# A nanobody against an EthD family reductase

A lysine stood out on one helix of the target, an EthD family reductase from the Bacteroidota/Chlorobiota group. It offered a positive charge and a long hydrocarbon stem beside a hydrophobic patch of helix and strand residues. Every structure and every statement about binding here came from computational prediction, with nothing measured.

Target sequence, possibly one domain of the protein: MVKLVAMYKTPSDIEMFEKHYFEKHMPLVDVIPGLIKSEVSKLKVLPGTESEYYMMTEMYYEDMDAFNAAMGSPEGKASARDLANFAKNRVDFFLGKVK

Starting nanobody: QVQLVESGGGSVQAGGSLRLSCAASGSISEIARYGWFRQAPGKEREGVAALNIELEQTYYANSVKGRFTVSLDNAKNTVYLQMNSLKPEDTALYYCAASKSWFGGLLSPEEADYWGQGTQVTVSA

Co-folded model of the target and the binder:
Amino acid sequence: MVKLVAMYKTPSDIEMFEKHYFEKHMPLVDVIPGLIKSEVSKLKVLPGTESEYYMMTEMYYEDMDAFNAAMGSPEGKASARDLANFAKNRVDFFLGKVK
Amino acid sequence: QVQLVESGGGSVQAGGSLRLSCAASGSISEIARYGWFRQAPGKEREGVAALNIELEQTYYANSVKGRFTVSLDNAKNTVYLQMNSLKPEDTALYYCAASKSWFGGLLSPEEADYWGQGTQVTVSA
């Protein structure tokens, strides 16, 4: 099992970010072929520390073949393209291999 | 199917400039990233620049940052590599490549779905 991890930096307008994310962006993610599940977490830093990350989304795929097919799909590309509408230059991506 | 055809290679003295072109044709709406690779004699093929269409971002190898610029002309479906302040170590066969996957910055050879034939760049001291 593998996962795509999106780490969103604190937006300048949290209300607009969350409205677009849950009303527009997540519907685009939900139709990506091969997606098993997604999990959205709002992040709190450890007390007395700092982080620029506000929210994390974990998107699960069965294996690397399913992941690669999803990243090349029209739906996968549409979800990536939508990032410019609410998180341009404010998101970092990771591929996690679930052990 | 996508076809990639490079042009613009040649010989130049150190400090000079060249502009490479990569004309894309066929099912080009499938492409999410373009990349430029180079391979010097006796060395492994390395990615030097990439353009991610979906994220609207460009990426460069440390060895070429500030000297090379990748761009896309959508009207001509042509990717450019502007190479300035060229050095003898930039001498290589330069390849255009494309990937359907939006996930990534610089392409690795494994991520490339399509390759051009290459164009030679020679930089003399």

Numbering ran sequentially along each chain, without an antibody scheme. The lysine was target K77, and all three of the binder's CDR loops initially reached it. In CDR1, E30 made a backbone hydrogen bond to it and A32 lay against it. In CDR2, E54 leaned on it, while E56 and Q57 met target K88 and N89. In CDR3, W102 and F103 covered the patch formed by target L4, F67, M71, F93 and L95. Each variant was built on the running best and compared with it.

## The charged helix and the hydrophobic patch

E54D shortened the binder glutamate that rested on target K77 and formed a salt bridge with R81. Scoring suggested better binding, and this variant became the running best. D54 packed against both basic residues and bridged to both, probably because the shorter chain placed its carboxylate within reach of each. Binder L55 gained target F93, and W102 gained F67 and a backbone hydrogen bond to N68, although the contacts described for E30, A32 and E56 were lost.

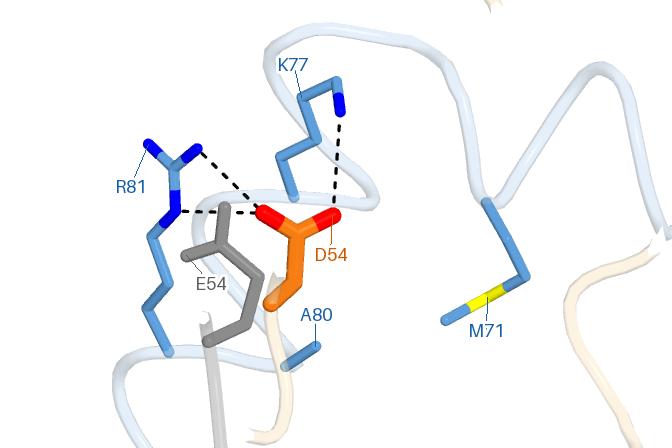
E54D near target K77 and R81, with the old side chain in gray, the new one in orange and target residues in blue. Throughout, dashed lines are the polar contacts of just the one model drawn; only those that persist from model to model count as bonds in the text.

F103P replaced a CDR3 ring that now lay across target L4, F93, F94 and L95. The predicted interaction lost much of its strength, and the binder could no longer be placed reliably. Proline presumably covered too little of these strand residues, and its rigid backbone may also have distorted the loop.

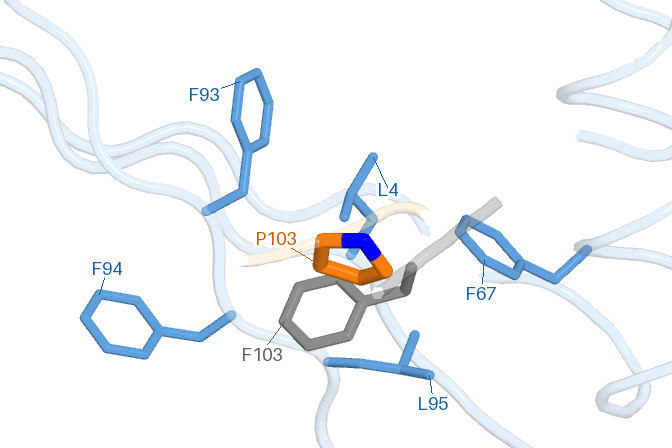
F103P beside target L4, F93, F94 and L95.

D54E+S101D restored the longer acid facing target K77 and R81 and changed a serine that only grazed N68. Modelled binding was severely impaired, with no dependable pose. The starting design had docked with E54, which cast some suspicion on D101, but the two effects were not separated.

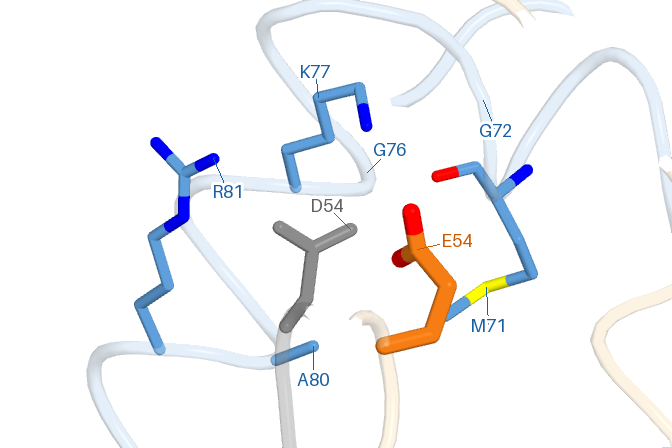
D54E near target K77 and R81, with the variant laid onto the earlier design's pose.

## The strand and the rim of the site

E30D+Q57R altered a glutamate with no lasting target contact and a glutamine that brushed target N89. Predicted affinity went up, and both mutations were carried forward. R57 hydrogen-bonded to the backbone of target V91 and lay against F93, while D30 skimmed G72 and K77. Binder I31 also gained a backbone hydrogen bond to K77. Arginine's reach and hydrogen-bond donors seemed well suited to the strand, though the gain belonged to the pair.

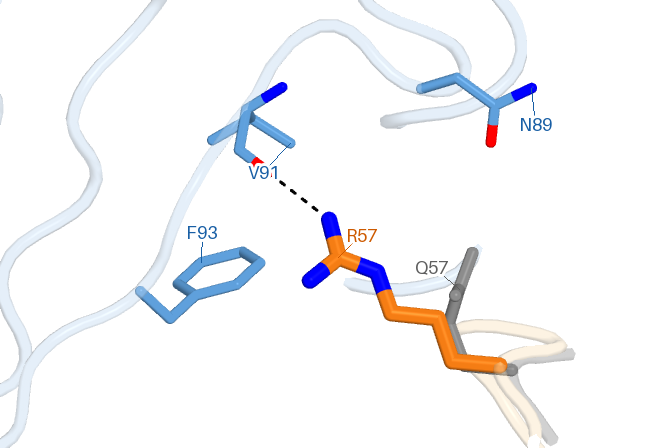
Q57R beside target N89, V91 and F93.

D54S+W102Y changed the aspartate bridging target K77 and R81, along with the tryptophan that covered L4, F67, M71 and F93. Scoring suggested far poorer binding, and no trustworthy pose emerged. Serine lacked the charge and tyrosine offered a smaller, more polar ring, so either could have been responsible.

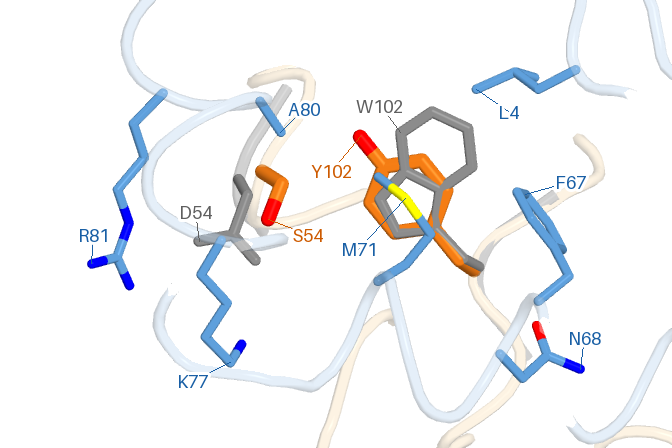
D54S+W102Y near target F67, M71, K77 and R81, with the variant laid onto the earlier design's pose.

A32S+S101R replaced an alanine that had no consistent contact and the serine grazing target N68. The modelled interaction gained strength, making this the running best. R101 packed against N68, and S32 lightly touched M71, G72 and K77. Binder D30 settled against G72, while S29 lost a backbone hydrogen bond to K77. The longer side chain at 101 plausibly added contact along the helix, but neither mutation was tested alone.

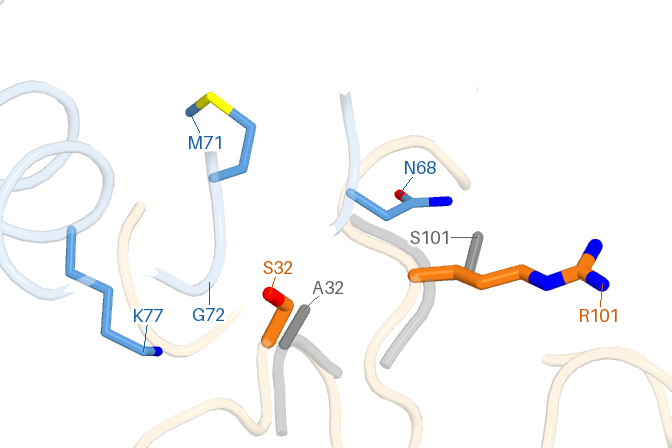
A32S+S101R beside target N68, M71, G72 and K77.

## CDR2 and the neighbouring CDR3 residues

I53N+D54I changed an isoleucine at the fringe of target K77 and the aspartate paired with K77 and R81. Predicted binding was badly impaired. The pose shifted, leaving I54 against target A80 and R81, and N53 just touching R81. New salt bridges joined binder E56 to K88 and R57 to D92, but D30, I31 and L55 lost their contacts. Charge pairs elsewhere apparently could not compensate for what the original pose had offered.

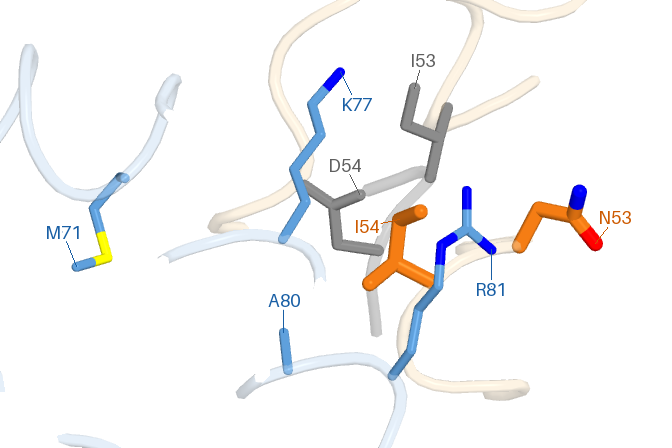
I53N+D54I near target K77, A80 and R81.

R57Y+W102N replaced the arginine on target V91 and F93 and the tryptophan in the hydrophobic patch. The affinity prediction fell steeply, and the pose became uncertain. Asparagine seemed too small and polar for the patch, and tyrosine may have missed arginine's backbone bond, but the blame could not be divided.

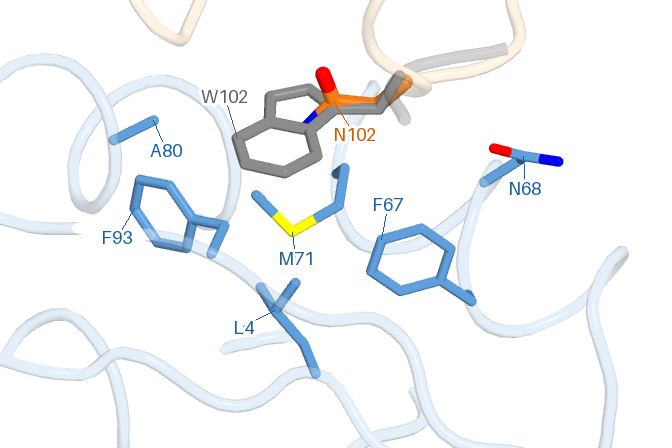
W102N near target L4, F67, M71 and F93, with the variant laid onto the earlier design's pose.

R57E reversed the charge of that same arginine, which bonded to the backbone of target V91 and rested on F93. Scoring suggested much poorer binding, without a reliable pose. Glutamate could not donate a hydrogen bond to a backbone carbonyl, and nearby target D92 may have repelled it. Neutral glutamine had been tolerated earlier, so the negative charge was a likely part of the problem.

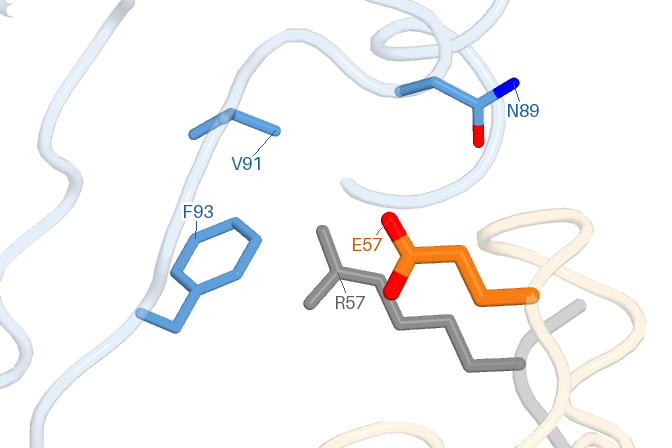
R57E beside target N89, V91 and F93.

K100G+R101N shortened two basic CDR3 residues, the first brushing target N68 and the second packed against it. The computed interaction weakened greatly. In a shifted pose, G100 made a backbone hydrogen bond to target K77 and N101 lay on M71. Other hydrogen bonds and a salt bridge appeared, but binder I31 lost its bond to K77 and D54 stopped packing on it. Glycine's flexibility or the missing long side chains may have let the loop slip.

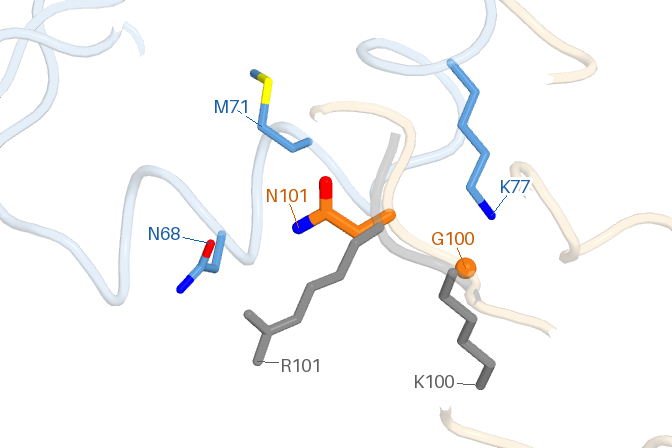
K100G+R101N near target N68, M71 and K77, with the old binder laid onto the new pose.

## CDR1 and the helical face

I31M+S32N+K100R changed three residues: I31 bonded to target K77 through the backbone, S32 skimmed M71, G72 and K77, and K100 grazed N68. Predicted binding improved, and all three mutations entered the running best. N32 hydrogen-bonded to the backbone of N68 and packed on M71. M31 and R100 kept their predecessors' contacts, while binder D30 no longer packed on G72. The extra reach of asparagine's amide was the most visible explanation, although no variant isolated it.

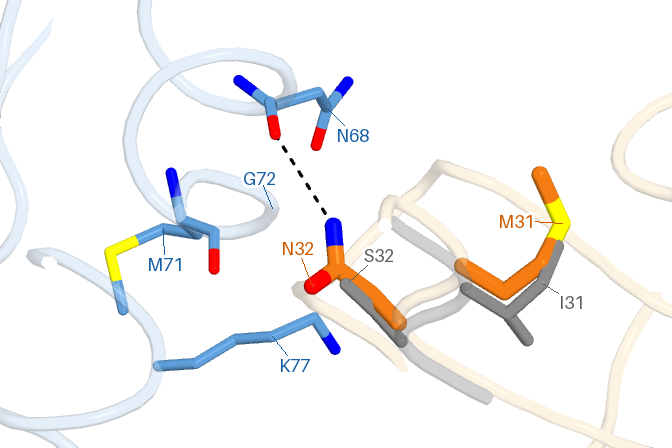
I31M+S32N beside target N68, M71, G72 and K77.

D54F+R100H+F103Y altered the salt bridges to target K77 and R81, a light contact with N68, and the ring lying on L4 and the F93 strand. Predicted affinity dropped sharply, and no convincing pose remained. Losing the acid and bringing a hydroxyl into a hydrophobic patch were both plausible costs, while the effect of histidine was unknown.

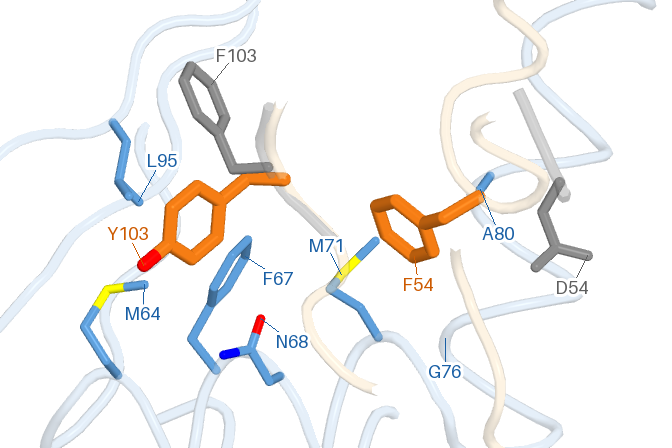
D54F+F103Y near target F67, M71, A80 and L95, with the variant laid onto the earlier design's pose.

R101K exchanged the arginine lying against target N68 for another long, basic residue. Scoring suggested essentially unchanged binding, and the running best kept R101. Lysine packed on N68 too, implying that the contact did not require arginine's guanidinium group.

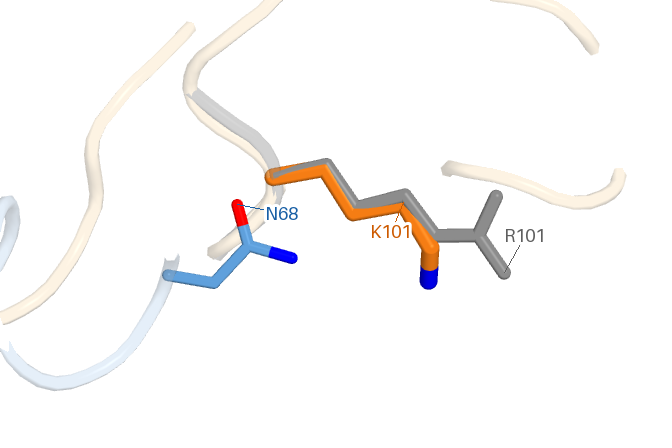
R101K beside target N68.

S29N+D54V changed a serine that skimmed target G72 and K77, together with the bridging aspartate. The modelled interaction was far weaker than that of the running best. N29 gained a backbone hydrogen bond to K77, and V54 still packed on it, but both salt bridges were gone. Binder M31, N32 and R57 each lost a contact as well, suggesting that D54 may have helped seat the surrounding loops.

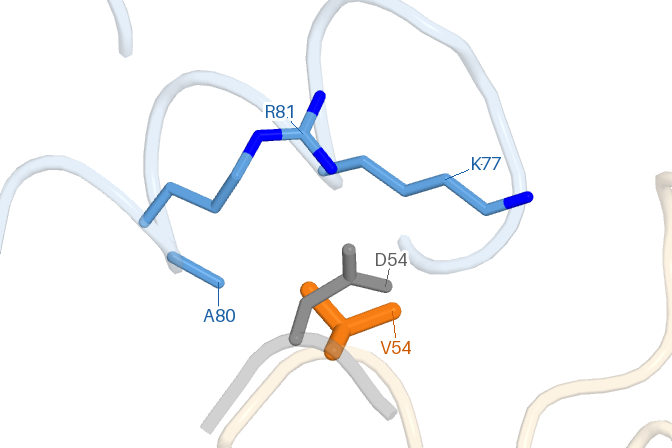
D54V near target K77, A80 and R81.

N32T+D54G replaced the asparagine on target N68 and M71 and the aspartate on K77 and R81. Computed binding was heavily impaired, and the binder found no clear position. Threonine may have been too short to reach the N68 backbone, and glycine had no side chain to offer the basic pair. Their separate costs remained unknown.

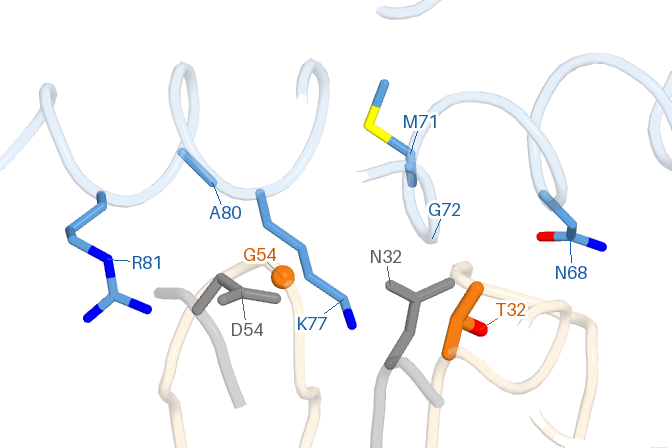
N32T+D54G near target N68, M71, K77 and R81.

## The aromatic patch and its polar borders

D54L+W102F put leucine in place of the acid facing target K77 and R81, and phenylalanine in place of the tryptophan on L4, F67, M71 and F93. The affinity prediction plunged, with no credible pose. Leucine resembled aspartate in shape but lacked its charge, and phenylalanine probably covered less of the patch. Either could have mattered.

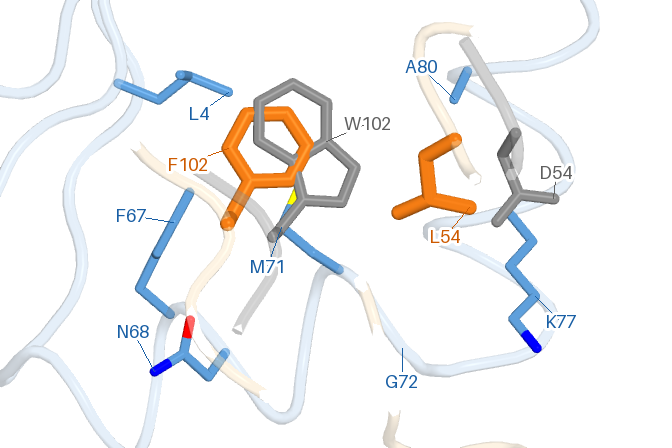
D54L+W102F near target L4, F67, M71 and K77.

W102R changed only the tryptophan, which filled that patch and made a backbone hydrogen bond to target N68. Scoring suggested much worse binding, and the pose could not be trusted. This isolated the importance of position 102. Arginine was large, but a flexible, charged chain was presumably a poor substitute for a broad ring among hydrophobic residues.

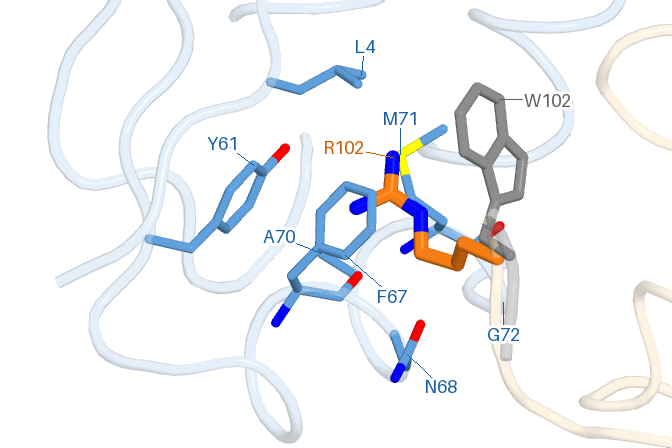
W102R near target L4, F67, N68 and M71, with the variant laid onto the earlier design's pose.

N32Y+W102Y placed tyrosines at two positions that both touched target N68 and M71. The predicted interaction lost a great deal of strength and had no settled pose. Y32 may have crowded the helix, or Y102 may have fitted the patch poorly. Both variants containing W102Y had fared badly, but each carried a second mutation.

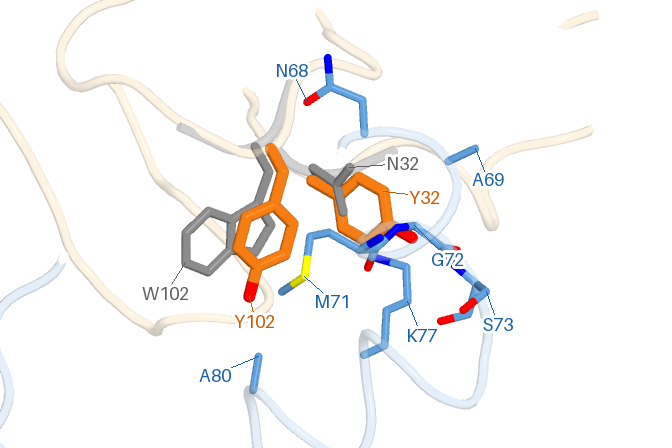
N32Y+W102Y near target N68, M71, G72 and K77, with the variant laid onto the earlier design's pose.

D54V+R100K replaced the aspartate paired with target K77 and R81 and returned the residue brushing N68 to lysine. Modelled binding was strongly impaired. K100 kept that light touch, whereas V54 only grazed M71 and A80, and binder M31, N32 and L55 each lost a contact. Earlier running bests had carried K100, so the missing acid was the likelier cause.

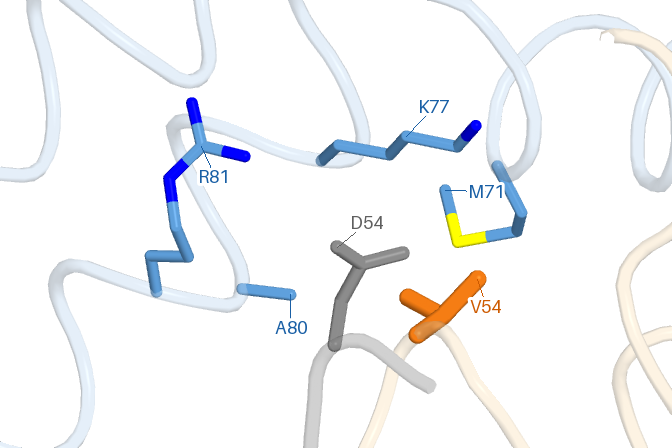
D54V near target M71, K77, A80 and R81.

## What the target wants from a binder

The best design overall was the one produced by I31M+S32N+K100R, and it differed from the start by E30D+I31M+A32N+E54D+Q57R+K100R+S101R. Its interface was confidently modelled, and it was predicted to bind far better than the starting nanobody.

Final sequence: QVQLVESGGGSVQAGGSLRLSCAASGSISDMNRYGWFRQAPGKEREGVAALNIDLERTYYANSVKGRFTVSLDNAKNTVYLQMNSLKPEDTALYYCAASRRWFGGLLSPEEADYWGQGTQVTVSA

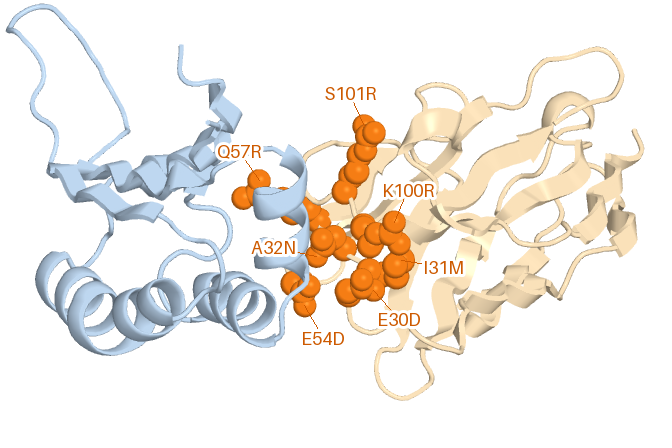
The whole final complex, with the target in pale blue, the binder in pale orange and side chains that differ from the start as orange spheres.

The predictions favored a short acid at binder position 54, where aspartate paired with both target K77 and R81. They also favored large hydrophobic rings in CDR3: W102 on target L4, F67, M71 and F93, and F103 on L4, F93, F94 and L95. Beside these, binder L55 and R57 covered F93, with the arginine also bonding to the V91 backbone.

Along the helices, the preferred design used N32 to reach target N68 and M71, and a backbone hydrogen bond from position 31 to hold K77. Either arginine or lysine served at 101. Support for the individual choices at 30, 31, 32 and 100 was weaker, because they arrived in combinations.

The clearest things to avoid were an acid at 57, arginine at 102 and proline at 103, each predicted to be very costly on its own. Every variant with an uncharged residue at 54 or a smaller residue at 102 also fared far worse, though always alongside other mutations. The predictions thus favored keeping D54, R57, W102 and F103 in place and refining the contacts around them.